Scientist: The target is shikimate kinase from Rhodospirillales: MADFPAQQVDLKNLKPVVMIGLMGAGKSRIGRELATRLDLPFVDADDEIVEAAGCSISDIFELYGEEAFRDVEKRVIFRLLEDKGTIISTGGGAFMNAEIRQAIADQGISIWLRADLNILVERTGRRSGRPLLENGDPKLILQGLIEERYPVYAEADIVVESQEVPIEDTVDETEKALENFIANELNNE

The starting design is a 65-residue minibinder: QEEIIEEIRKLIRAIRRIMRRIKREMKETEDQEEAMFLMEMFFALKRQLKRAERILEELEEEERQ

The predicted pose of the binder on its target:
Amino acid sequence: MADFPAQQVDLKNLKPVVMIGLMGAGKSRIGRELATRLDLPFVDADDEIVEAAGCSISDIFELYGEEAFRDVEKRVIFRLLEDKGTIISTGGGAFMNAEIRQAIADQGISIWLRADLNILVERTGRRSGRPLLENGDPKLILQGLIEERYPVYAEADIVVESQEVPIEDTVDETEKALENFIANELNNE
Amino acid sequence: QEEIIEEIRKLIRAIRRIMRRIKREMKETEDQEEAMFLMEMFFALKRQLKRAERILEELEEEERQ
Repeated sequence: MADFPAQQVDLKNLKPVVMIGLMGAGKSRIGRELATRLDLPFVDADDEIVEAAGCSISDIFELYGEEAFRDVEKRVIFRLLEDKGTIISTGGGAFMNAEIRQAIADQGISIWLRADLNILVERTGRRSGRPLLENGDPKLILQGLIEERYPVYAEADIVVESQEVPIEDTVDETEKALENFIANELNNE
Repeated sequence: QEEIIEEIRKLIRAIRRIMRRIKREMKETEDQEEAMFLMEMFFALKRQLKRAERILEELEEEERQ
């Protein structure tokens, strides 16, 4: 993997890098490792949403509903996009909002961690150490999400395949893809 | 036609069953990442349910013609 040319690119002034994709794709894990390698801060937008809302995700779901959650999500992401030199992980629904998608296109660099259905089913089934849903239910849900969201996620600046490989390999690929993207932007600017 | 209508009804029933299960799991979870996962799935299913219900209504209207 080629290193960033430290003398030619100031990563502290880079547009924020925004990780997108479905739950189970590895956005937070890959984003944290990437941030460590680049010596940049990592921010999980979902944590920031909980802090801004002042209540748990379960409370938002039970008391306020989707519209309220999406309003807080949008305001949080807009605020996070103001910070240069950061790696941000987002919830899977954020990029589906056209205003958020446009803001990321204008002010950030988006990376879609794409995973196949079987990988997503496996990873989501093991997250808490217990079955969340009945056998077959995660596959039905994830198939629908893939059909709905992947055409929109394809608008991301960078696509990286999240495969059944050591995490270090995916982080290597992500870092290389980001380096190539930045190099192309400098040549065209 | 009638086969397509029955397949859509099956899908609607499956979506509703899963949404009910998600509500139950949301009440039991104390893990933020799990709660976010469940909530994301619920919102997506709600949209899928509305779409499926609209298609079913349109097909049932055509059948009555």

How does it sit?

Colleague: Its second helix makes most of the contacts. Binder M36, M39 and F43 cover the target's hydrophobic patch of I57, F61 and F69, while binder M41, A44 and L45 lie along target L133, I141 and L145. Several binder glutamates pair with target arginines. All structures and binding changes here are computed predictions, not measurements.

Scientist: Would an E34F mutant be preferred over this parent?

Colleague: No, the parent is predicted to bind better. Binder E34 forms a salt bridge with target R130 and rests against L132. Phenylalanine gives up both to touch target M23 and S128. New salt bridges form elsewhere, but apparently do not compensate.

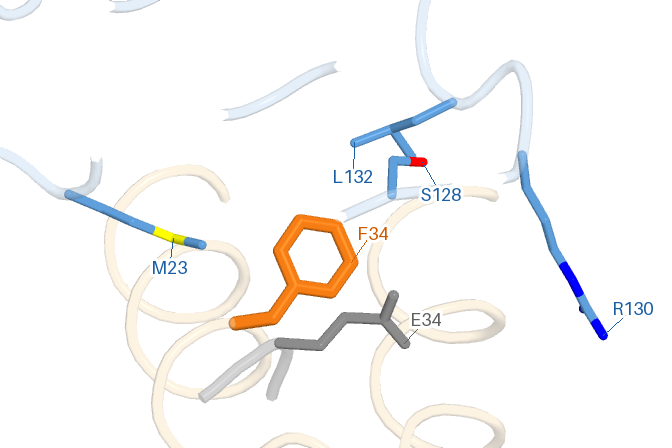
E34F near target M23, S128, R130 and L132, with the old side chain gray, the new one orange and target residues blue. In every panel, a dashed line is a polar contact in that particular model; only those that persist from model to model count as bonds in the text.

Scientist: Is A44F an upgrade or a downgrade?

Colleague: A predicted upgrade, and it becomes the parent. Alanine, on the second helix, reaches only target L145, whereas the ring spans I141, G144 and L145. Glycine has no side chain, so target G144 probably leaves room for a large ring to settle against that helix.

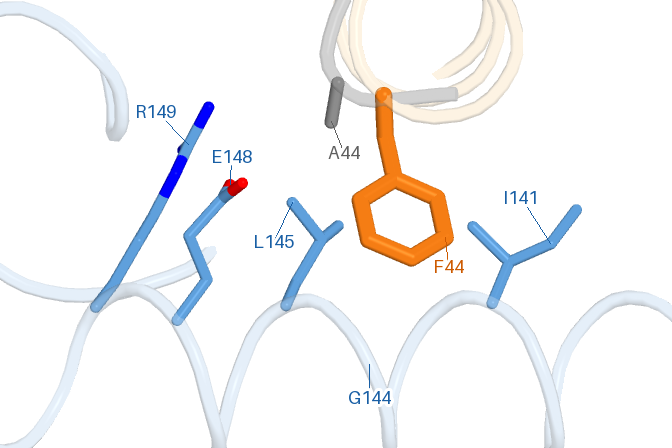
A44F near target I141, G144, L145, E148 and R149.

Scientist: Suppose someone swaps in R21V, E33N, A35F and L38M. Is that an upgrade?

Colleague: No, a computed downgrade. Binder F35 adds target S58 and F61 to alanine's contact with I57. But binder N33 loses the salt bridge to target R127, M38 leaves target L132, and V21, like the arginine, only grazes the target. The losses may outweigh the added packing, though no single mutation can be blamed.

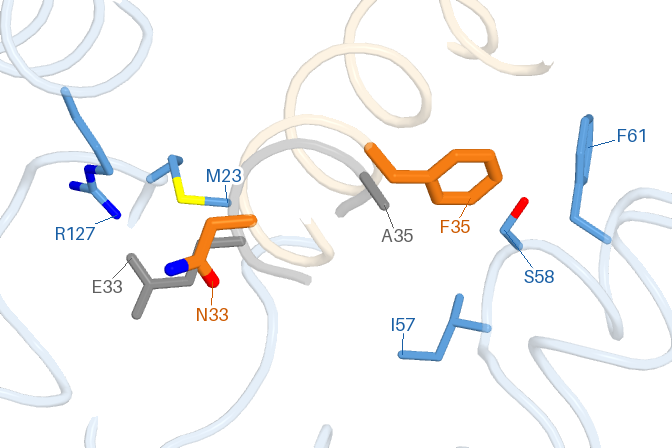
A35F and E33N near target M23, I57, S58, F61 and R127.

Scientist: Would I regret ordering Q32L?

Colleague: Not really; predicted binding is about the same. Glutamine's hydrogen bond to target D47 gives way to leucine lying against D46, D47, V50 and I57. That looks like an even trade, and the parent stays.

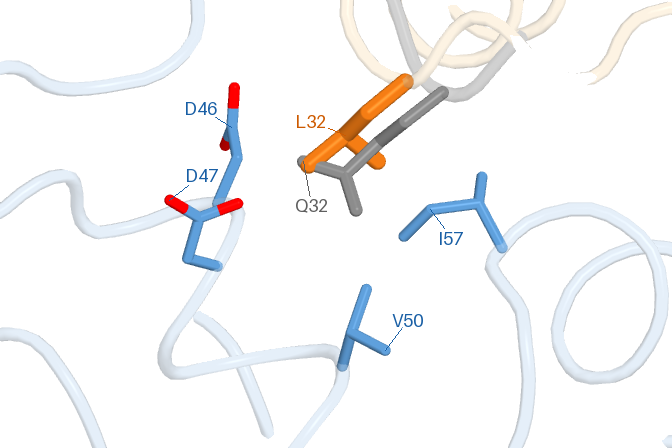
Q32L near target D46, D47, V50 and I57.

Scientist: Would R21K be preferred over the parent?

Colleague: No, neither is expected to bind better, so arginine stays. From the first helix it skims the target loop from P131 to E134. Lysine keeps the charge and leans on target L133, apparently too small a change to matter.

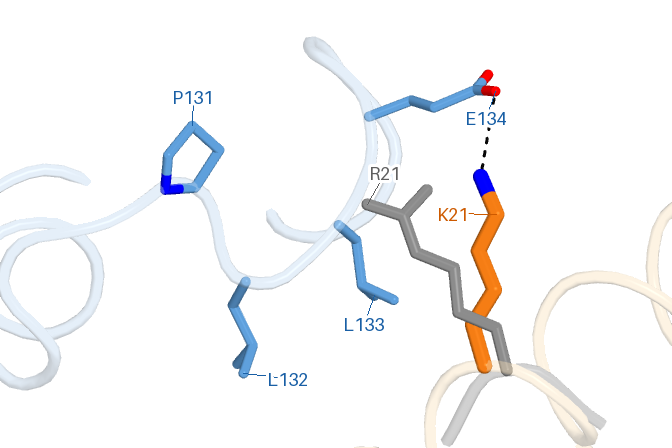
R21K near target P131, L132, L133 and E134.

Scientist: Is F44Y a step up or down?

Colleague: Neither; the prediction is a sideways move, and F44 remains. Tyrosine keeps the contacts with target I141, G144 and L145 and adds E148. The shared ring seems to matter more than the hydroxyl.

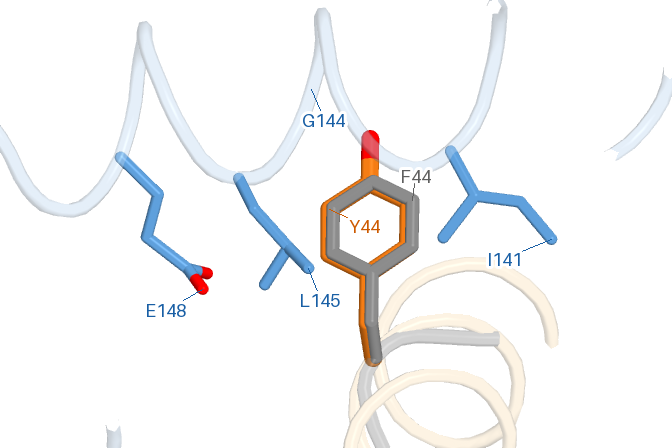
F44Y near target I141, G144, L145 and E148.

Scientist: Suppose R21I, K27F, L38N and Q48E go in together. Does that help?

Colleague: No, modelled binding is worse. Binder K27 hardly reaches target E62, while F27 lies across S58, F61 and E62. However, polar N38 gives up target L132, E48 loses a faint contact with target E148, and I21 stays peripheral. Salt bridges to target R127 and R130 also disappear. Loosening that loop may be the cost, but the mutations' effects cannot be separated.

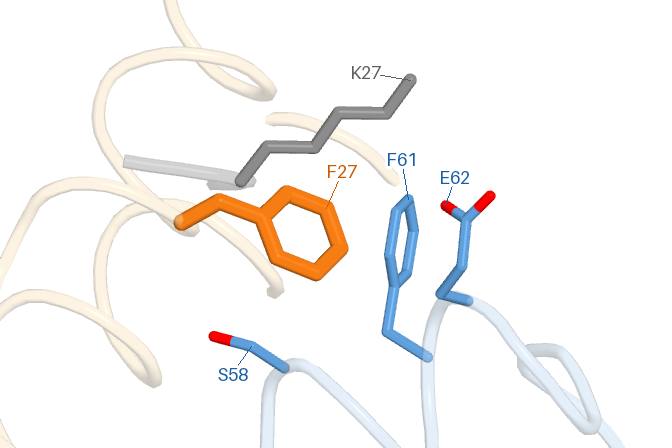
K27F near target S58, F61 and E62.

Scientist: Is M26L something I'd regret?

Colleague: Not really; computed binding is essentially unchanged, and the parent stands. On the first helix, leucine retains methionine's contact with target F61 and the backbone hydrogen bond to S58. It loses the packing against S58, seemingly at little cost.

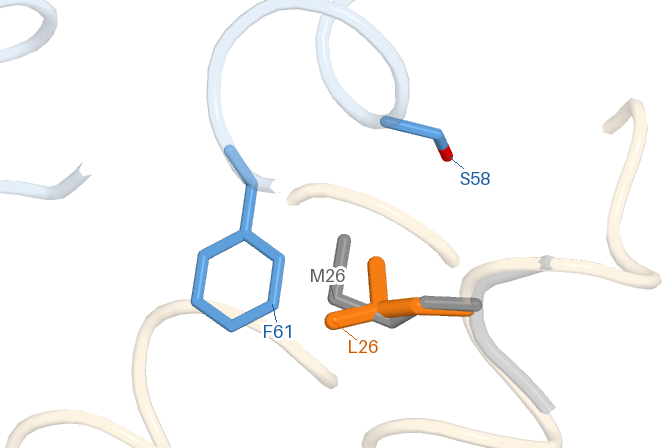
M26L near target S58 and F61.

Scientist: Would R47K engage the target better than the parent?

Colleague: No, they are predicted to bind alike, so R47 stays. Either side chain pairs with target E148, which may be all that is needed here. Lysine also avoids the nearby positive charge of target R149, without evident benefit.

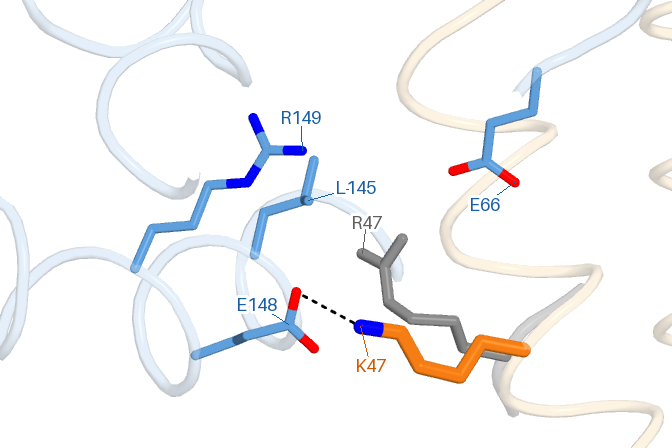
R47K near target E66, L145, E148 and R149.

Scientist: Is the mutant with M26L, Q32L, F37D and F43W an upgrade or a downgrade?

Colleague: An upgrade in predicted binding, and all four pass into the new parent. Binder W43 keeps phenylalanine's contacts with target F61, E66 and R70 and extends to F69. Binder D37 still touches target M23, but exchanges packing against T124, L132 and L142 for a salt bridge with R127. Binder L32 again trades its hydrogen bond for packing, and L26 holds target F61 while releasing S58. Each leucine is neutral alone, so the gain plausibly comes from D37, W43 or the combination.

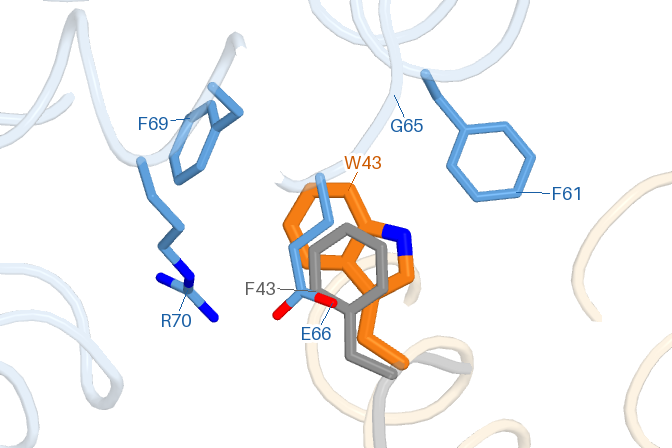
F43W near target F61, G65, E66, F69 and R70.

Scientist: Suppose I add I18L. Is that an improvement?

Colleague: No, it is modelled as a wash and is not kept. Isoleucine, on the first helix, touches target D137, and leucine also reaches L133 and I141. Binder F44 meanwhile loses target E148, perhaps offsetting that.

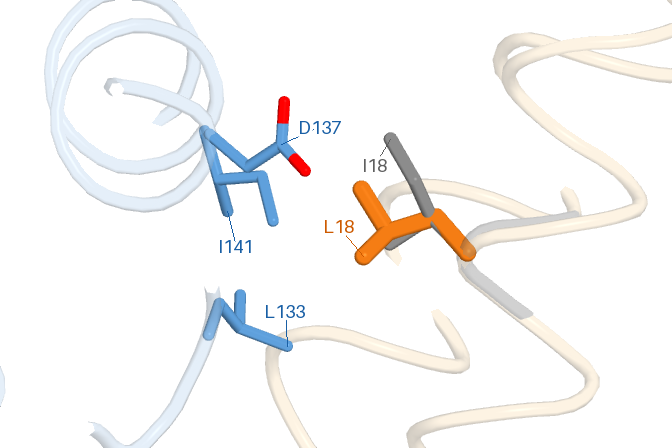
I18L near target L133, D137 and I141.

Scientist: Would I regret M41I?

Colleague: Not really; expected binding is about level, and methionine stays. Isoleucine preserves its contacts with target M23 and I141 and adds L133, but binder F44 slips off target I141 and binder I18 off target D137. The packing seems merely redistributed.

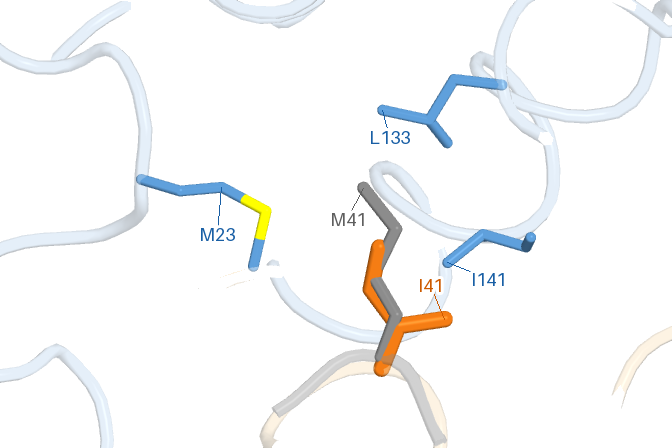
M41I near target M23, L133 and I141.

Scientist: Would a mutant with R21L, E40D, F42A and F44K be preferred?

Colleague: No, the prediction favors the parent. Binder K44 gains a salt bridge to target E148 but abandons I141, G144 and L145. Binder L21 trades a salt bridge with target E134 for contact with L132. The shorter D40 still pairs with target R70 and R149 but loses the hydrogen bond to the G93 backbone, while A42 still touches target F61. Losing the ring at 44 is a likely contributor, given the A44F result, but four residues change and the whole binder shifts.

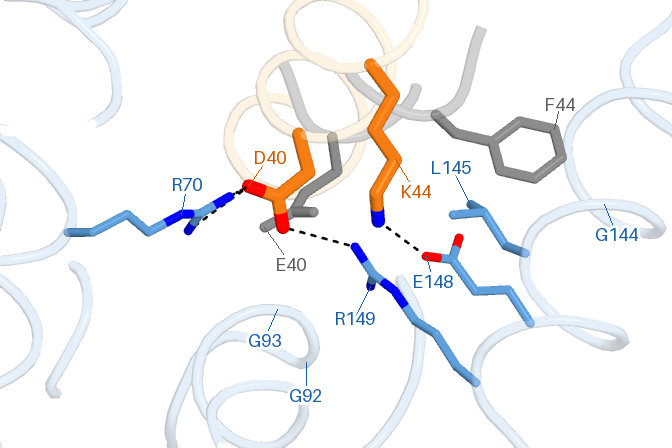
E40D and F44K near target R70, G93, G144, L145, E148 and R149.

Scientist: Do R21E, D31S, E34K and L38N together move binding up or down?

Colleague: Down, as computed. The charge reversals remove salt bridges from binder 21 to target E134 and from binder 34 to target R130, although E21 finds a hydrogen bond to target N135. Binder N38 only brushes target L132, and S31, in the binder's loop, loses a weak contact with target R127. Together they probably match this target loop less well.

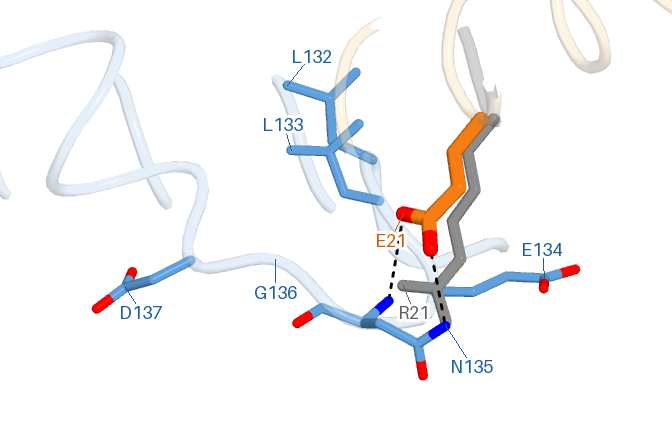
R21E near target L132, L133, E134, N135, G136 and D137.

Scientist: Suppose someone swaps in A35R. An upgrade?

Colleague: No, more of a wash in the prediction, so alanine stays. Arginine keeps the contact with target I57 and adds a hydrogen bond to S58, but binder D37 loses its salt bridge with target R127. The two may cancel.

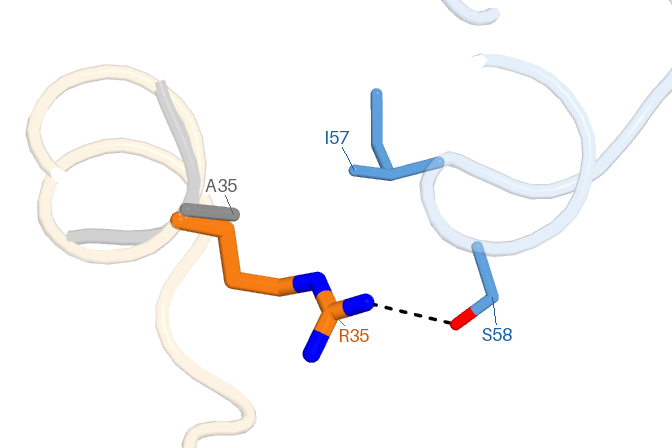
A35R near target I57 and S58.

Scientist: Which design is best overall?

Colleague: The one carrying M26L, Q32L, F37D, F43W and A44F. It has a confidently modelled interface and is predicted to bind far better than the start: QEEIIEEIRKLIRAIRRIMRRIKRELKETEDLEEAMDLMEMFWFLKRQLKRAERILEELEEEERQ

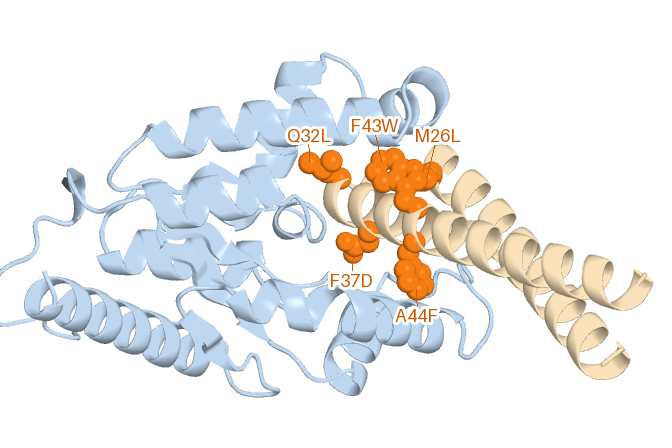
The final complex, with the target pale blue, the binder pale orange and side chains that differ from the start as orange spheres.

Scientist: So what does this target want from a binder?

Colleague: The predictions favor a hydrophobic helix face bordered by matching charges. The clearest preference is an aromatic ring at binder 44, phenylalanine or tyrosine, over target I141, G144 and L145. Binder L32, M36, M39 and W43 cover the target's I57, F61 and F69 patch. Acids at binder 25, 33, 34 and 37 meet target R127 and R130, and binder E40 meets target R70 and R149. The benefit of W43 and D37 is seen only within a group.

Binder 18, 26 and 41 tolerate similar hydrophobic residues, and 47 accepts arginine or lysine. The predictions argue against replacing the acid at 34 and, less certainly, against disturbing L38, R21 or the ring at 44, since those losses come from combined mutations. Avoid buying extra packing at the edges by giving up the hold on the target's loop from R127 to E134.